Scientist: The target is alpha-galactosidase from Perkinsus olseni, with this sequence: MTADLRAMPAWAREILQNKEIIAVNQDPLGNQGYVAWSENGLRIWIKELTGTCTLGDTWAVLLQNTNSIFLPRAVVLRPAQHIPGWEAGTRFRVRDMLDKRDVGRFKGEYSAEVDTSSVHFIKISKDVARRLSNHDDQF

The starting minibinder is: SREELEELLREFEEAKERLLDVPPEDREERRRIIDEMARAASEVLGVDEELLRRVMRELDEDQPDVLIIFAMVAYRKMYKALQ

Backbone model:
Amino acid sequence: MTADLRAMPAWAREILQNKEIIAVNQDPLGNQGYVAWSENGLRIWIKELTGTCTLGDTWAVLLQNTNSIFLPRAVVLRPAQHIPGWEAGTRFRVRDMLDKRDVGRFKGEYSAEVDTSSVHFIKISKDVARRLSNHDDQF
Amino acid sequence: SREELEELLREFEEAKERLLDVPPEDREERRRIIDEMARAASEVLGVDEELLRRVMRELDEDQPDVLIIFAMVAYRKMYKALQ
């Protein structure tokens, strides 16, 4: 960013300098994000990210409520429905990239209250079950 | 007036949605839409228009995913300002 950001509001600087959001944009896969689901003014936008272990296990997800005159809405992410290649009952971790905090671990779905005309931007990662050590090397 | 500001909010939201449908290589159309968004957001939020336009154009060229998030948060701020 070449512009002098000191004249920008604090909320704008926080977004423009947020390394987690920048990393989504700079992800080496170079994928383009897209709307995976849209209904009743609610949207789920997804972008595949380079994971730590397996392709397809880490995604940026934007949960959006575009309604401007209604109360906050629950936006429900169901990875088996919304994320290519995920199966029902998949366990996953959620990180809130705007607030920069770990939200927790979930199974099969994640629901967030999203204010009218607002967004919730998260990173999800499959919670890969610890593989039992391959004990065949003893035999 | 308040009515003018509410119209600017609607214009910003519509422009934001149109931008999602314009291919990245159509630089002139994207810049035109971005300039509309920057003007509307400047009027509602009081941010310097030239600065906002420059920032958003640079994001579109270099960090388009950041632009998406920036625009959505900006819309939220505009909406809240008019409540």
């Amino acid at each position: 960013m070449t512009a002098d950001l000191r004249a920008m509001p604090a909320w704008a600087r926080e977004i423009l300098q947020n390394k987690e959001i920048i990393a989504v944009n700079q992800d080496p896969l170079g994928n383009q994000g897209y709307v995976a689901w849209s209904e009743n003014g609610l949207r789920i936008w997804i972008k595949e990210l380079t994971g730590t272990c397996t392709l397809g296990d880490t995604w940026a997800v934007l949960l959006q409520n575009t309604n401007s005159i209604f109360l906050p809405r629950a936006v429900v992410l169901r990875p088996a429905q919304h994320i290519p290649g995920w199966e029902a009952g998949t366990r996953f971790r959620v990180r809130d990239m705007l607030d920069k905090r770990d939200v927790g671990r979930f199974k099969g779905e994640y629901s967030a209250e999203v204010d009218t005309s607002s967004v919730h931007f998260i990173k999800i990662s499959k919670d890969v079950a610890r593989r039992l050590s391959n004990h065949d090397d003893q035999f | 007036s308040r009515e003018e500001l509410e119209e600017l909010l609607r214009e910003f939201e519509e422009a934001k949605e149109r931008l999602l449908d314009v291919p990245p290589e159509d630089r002139e159309e994207r810049r035109r839409i971005i300039d509309e968004m920057a003007r509307a957001a400047s009027e509602v939020l009081g941010v310097d228009e030239e600065l906002l336009r420059r920032v958003m154009r640079e994001l579109d060229e270099d960090q388009p995913d950041v632009l998406i998030i920036f625009a959505m948060v900006a819309y939220r701020k505009m909406y809240k300002a008019l409540q």

Colleague: All structures and effects here are predictions, and none rests on a binding measurement.

Scientist: What does the binder mutation Val73Ile do?

Colleague: It is predicted to impair binding. Val73, in the binder's fourth helix, lies against the target's Trp11 and Ile15. Isoleucine keeps both and also reaches the target's Leu98, so the contacts don't explain the loss.

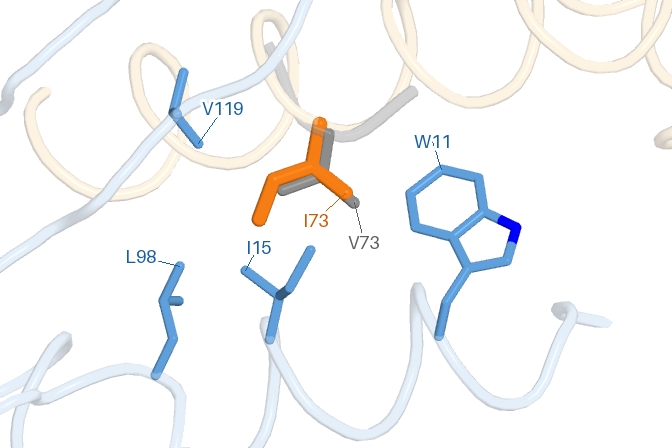
Val73Ile beside the target's Trp11, Ile15, Leu98 and Val119, with the old side chain gray, the new one orange and target residues blue. Throughout, dashed lines are the polar contacts of just the one model drawn; the description keeps to bonds found in a majority of the models.

Scientist: What about Leu51Phe, in the third helix?

Colleague: This candidate is predicted to bind far worse. Leucine touches the target's Ala7 and Met8, while phenylalanine keeps only Met8. The binder's Glu58 also loses its hydrogen bonds to the target's Thr2, suggesting that the ring disturbs the fit along this helix.

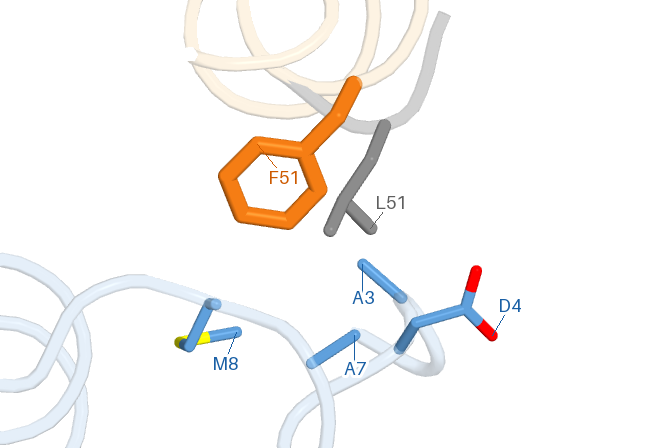
Leu51Phe with the target's Ala3, Asp4, Ala7 and Met8.

Scientist: And Tyr75Ser, in the fourth helix?

Colleague: It is predicted to improve binding and becomes the reference. Tyrosine rests against the target's Ser117, whereas serine only grazes Thr116. Elsewhere, the binder's Val73 gains the target's Val119, though some other contacts go. Removing a bulky ring near these small polar residues may let the helix settle differently.

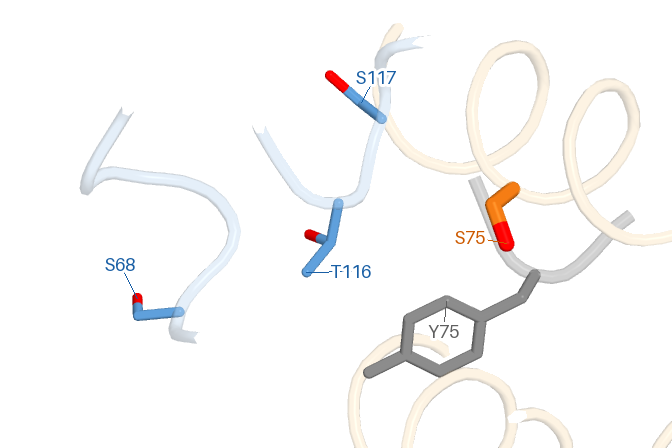
Tyr75Ser with the target's Ser68, Thr116 and Ser117.

Scientist: With Ser75 in place, how does Lys77Arg fare?

Colleague: Predicted binding is about the same, so Lys77 stays. Both residues lie against the target's Trp11, and either long, positively charged side chain can suit an aromatic ring.

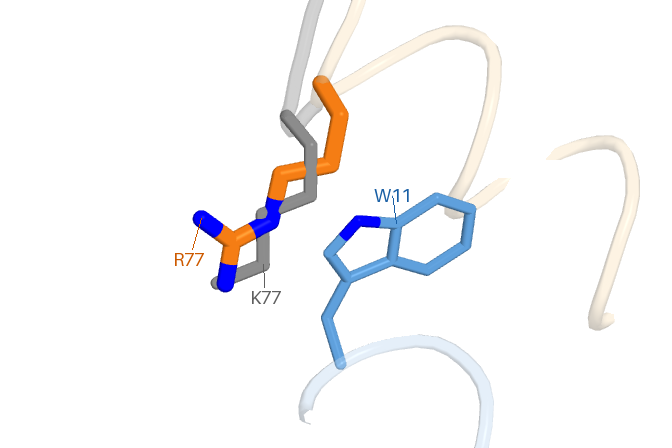
Lys77Arg with the target's Trp11.

Scientist: What happens with Phe70Met?

Colleague: The prediction hardly moves. Phe70, in the fourth helix, meets the target's Met8, Trp11, Ala12, Ile15 and Leu16, while methionine retains only Ile15 and Leu16. A flexible hydrophobic side chain may cover enough of this patch, but the reference keeps phenylalanine.

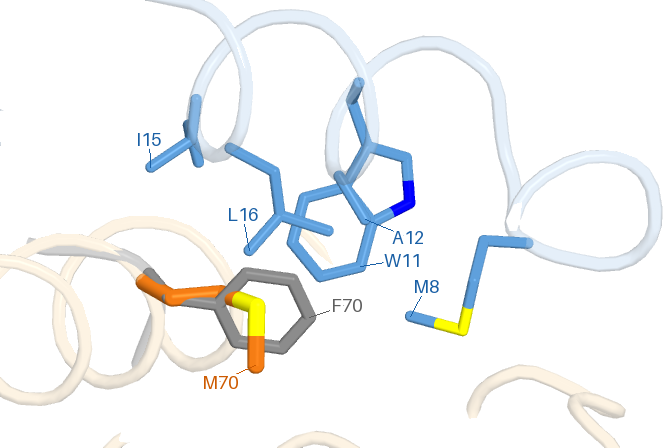
Phe70Met with the target's Met8, Trp11, Ala12, Ile15 and Leu16.

Scientist: How about Val55Ile, in the third helix?

Colleague: The candidate is predicted to bind worse. Both residues touch the target's Leu16. The binder's Arg54 gains a salt bridge to the target's Asp4, but the binder's Glu58 loses its contact with Met1 and its hydrogen bond to the Thr2 backbone. The extra bulk may shift the target's N-terminal segment.

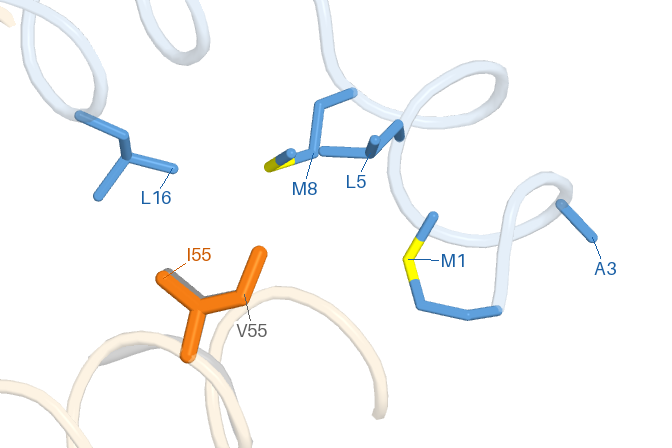
Val55Ile with the target's Met1, Ala3, Leu5, Met8 and Leu16.

Scientist: What does Val66Ala do?

Colleague: It is predicted to impair binding severely. Val66, early in the fourth helix, nestles against the target's Ile21 and Ile22, while alanine only brushes Ile21 and Asn25. That probably leaves a hydrophobic gap, which new polar contacts elsewhere do not offset.

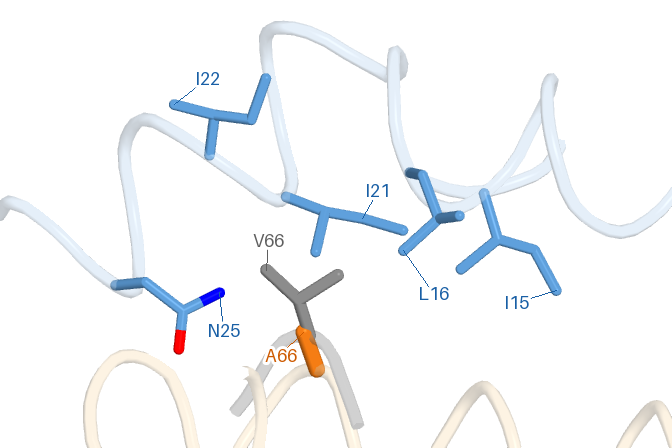
Val66Ala with the target's Ile15, Leu16, Ile21, Ile22 and Asn25.

Scientist: Back at position 73, what about Val73Lys?

Colleague: Predicted binding is essentially unchanged, and valine stays. In this reference, valine touches the target's Trp11, Ile15, Leu98 and Val119. Lysine keeps Trp11 and Ile15, presumably through its hydrocarbon stem. The binder's Arg76 gains a salt bridge to the target's Asp115, which may compensate.

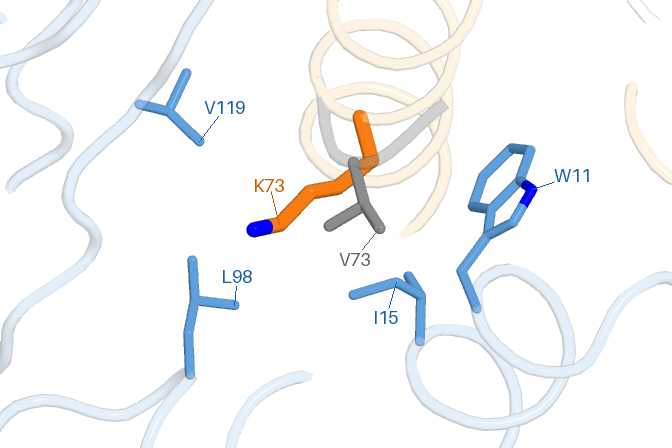
Val73Lys with the target's Trp11, Ile15, Leu98 and Val119.

Scientist: And Pro24Met, in a binder loop?

Colleague: It makes no real difference to predicted binding and is not kept. Proline touches the target's Gln32, and methionine hardly reaches it, so that contact seems to matter little.

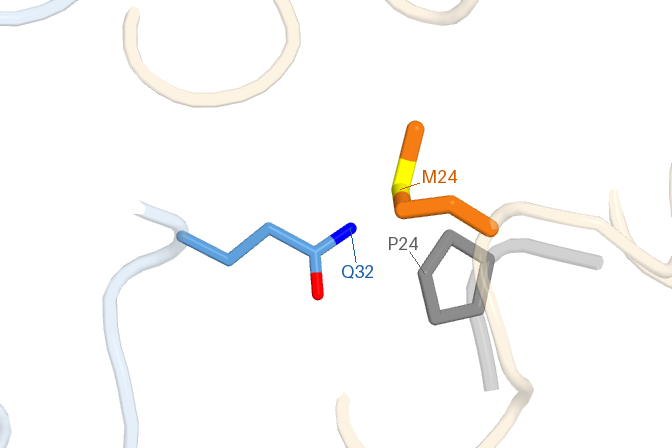
Pro24Met with the target's Gln32.

Scientist: What is the effect of Glu58Val?

Colleague: Binding is predicted to get worse. From the third helix, glutamate touches the target's Met1 and hydrogen-bonds to Thr2, including its backbone. Valine keeps the Met1 contact, but its side chain cannot accept hydrogen bonds, which probably accounts for the loss.

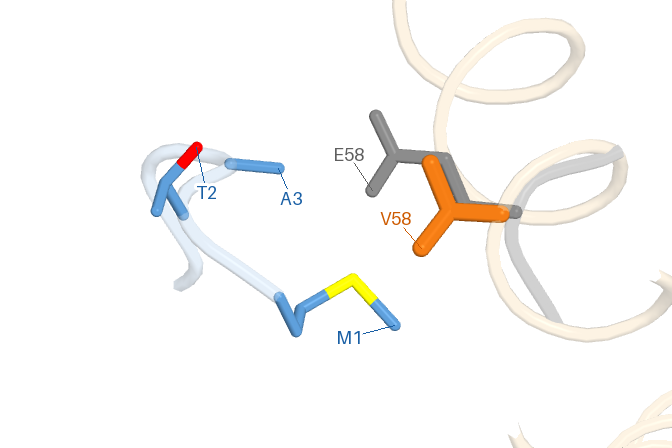
Glu58Val with the target's Met1, Thr2 and Ala3.

Scientist: How does Ile69Val compare?

Colleague: It is predicted to bind about as well as the reference, which keeps isoleucine. Both reach from the fourth helix to the target's Ile21 and Phe121, so the extra carbon appears dispensable.

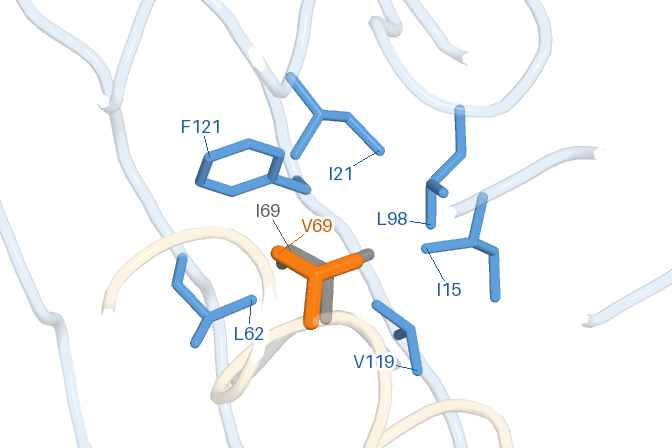
Ile69Val with the target's Ile15, Ile21, Leu62, Leu98, Val119 and Phe121.

Scientist: What does Leu51Phe do now that Ser75 is present?

Colleague: Again it is predicted to bind far worse. This time the ring keeps both of leucine's target partners, Ala7 and Met8, so losing Ala7 cannot be the general explanation. In both backgrounds, the binder's Glu58 loses hydrogen bonding to the target's Thr2, consistent with a disturbed fit nearby.

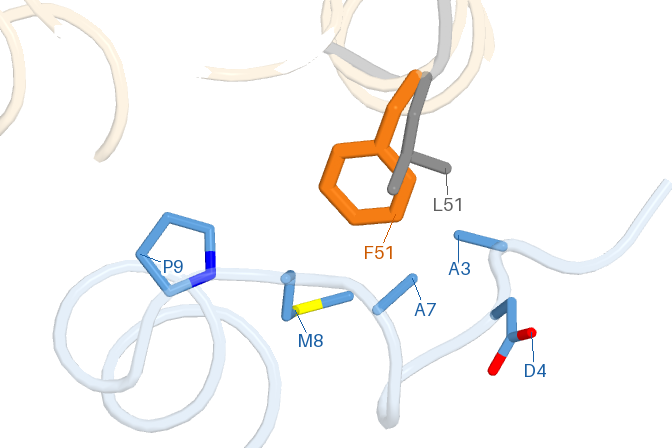
Leu51Phe with the target's Ala3, Asp4, Ala7, Met8 and Pro9.

Scientist: And Val73Met?

Colleague: The prediction stays level, and so does the reference. Like lysine, methionine keeps the target's Trp11 and Ile15 and gives up Leu98 and Val119. Flexible, unbranched chains may adapt here more easily than isoleucine, although that comparison spans different references.

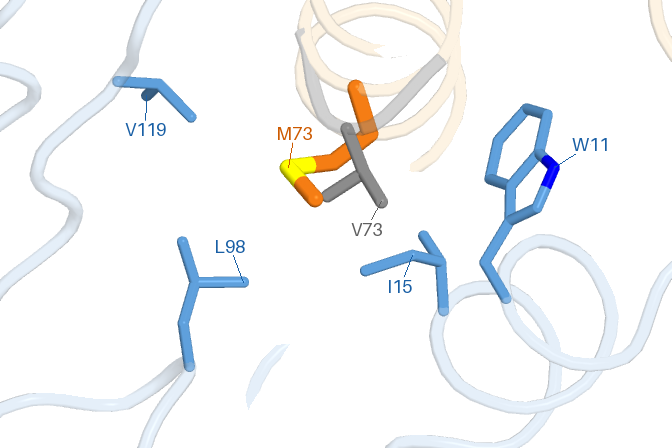
Val73Met with the target's Trp11, Ile15, Leu98 and Val119.

Scientist: What about Leu51Arg?

Colleague: It is predicted to impair binding, though less than phenylalanine. Arginine keeps the target's Ala7 and Met8 and reaches Asp4, without forming a salt bridge. Both replacements are larger than leucine, so space may be limited here.

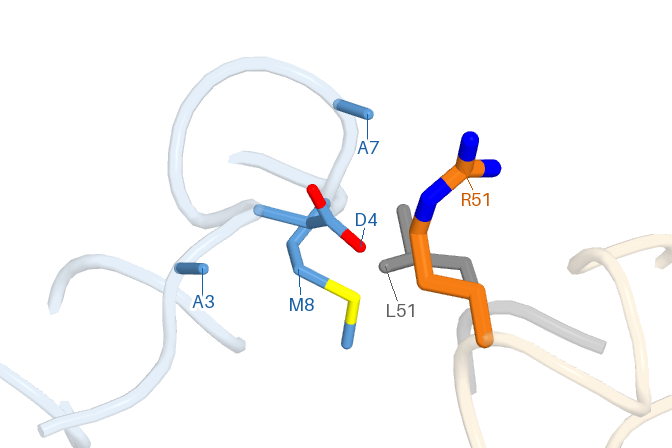
Leu51Arg with the target's Ala3, Asp4, Ala7 and Met8.

Scientist: How does Leu59Gln fare, in the third helix?

Colleague: This candidate is predicted to bind better and becomes the reference. Glutamine touches the target's Met1 and Leu16, just as leucine does, so its own contacts don't explain the gain. Elsewhere, the binder's Leu20, Val66 and Arg76 pick up the target's Trp45, Leu16 and Asp115, respectively, while other contacts disappear. A subtle repositioning may be responsible.

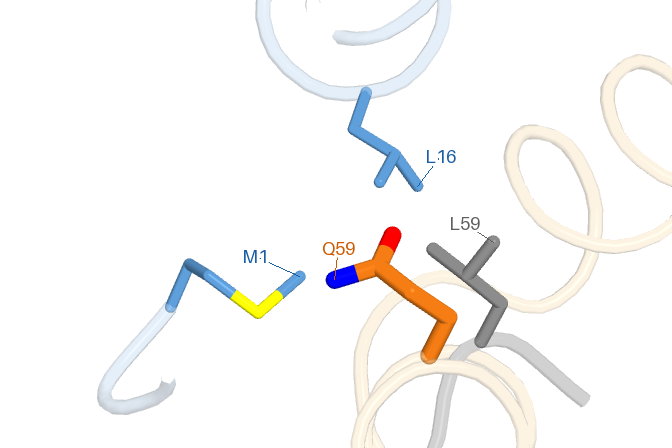
Leu59Gln with the target's Met1 and Leu16.

Scientist: And Asp65Ile, in the fourth helix?

Colleague: It is predicted to impair binding greatly. Aspartate forms a salt bridge with the target's Lys47, and its backbone hydrogen-bonds to Asn25. Isoleucine loses both and meets the target's Leu62 and Phe121 instead, while the binder's Val66 loses Leu16 and Ile22. Without this polar anchor, the binder seems to shift.

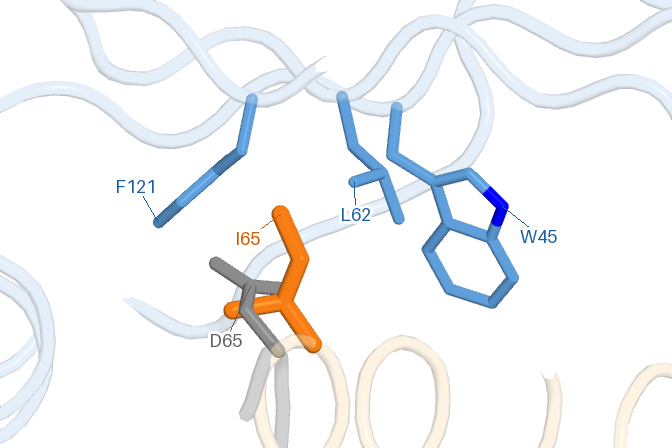
Asp65Ile with the target's Trp45, Leu62 and Phe121, the old binder laid onto the new pose.

Scientist: Which design is best overall?

Colleague: The one carrying Tyr75Ser + Leu59Gln, which is predicted to bind far better than the start, with a confidently modelled interface. Its sequence is: SREELEELLREFEEAKERLLDVPPEDREERRRIIDEMARAASEVLGVDEELLRRVMREQDEDQPDVLIIFAMVASRKMYKALQ

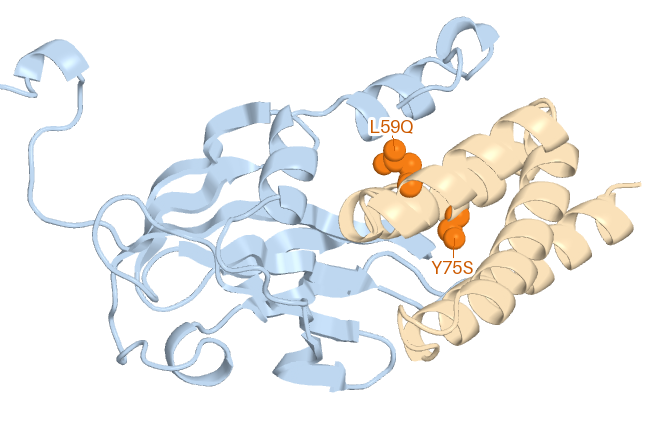
The final complex, with the target pale blue, the binder pale orange and the side chains at Gln59 and Ser75 as orange spheres.

Scientist: So what does this target want from a binder?

Colleague: The predictions favor a hydrophobic face on the fourth helix, held by polar anchors. The binder's Val66 needs enough bulk to meet the target's Ile21 and Ile22. Positions 69, 70 and 73 cover the neighboring surface, including the target's Trp11, Ile15 and Phe121, and are more forgiving: they accept valine at 69, methionine at 70, and methionine or lysine at 73. Position 77 takes lysine or arginine.

For anchors, the predictions favor the binder's Asp65 facing the target's Lys47 and Asn25, and the binder's Glu58 facing Thr2. They also prefer a small serine at 75, glutamine at 59, and the compact Leu51 and Val55 on the third helix. They disfavor enlarging 51 or 55, shrinking 66, putting isoleucine at 73, or replacing either acidic anchor with a hydrophobic residue.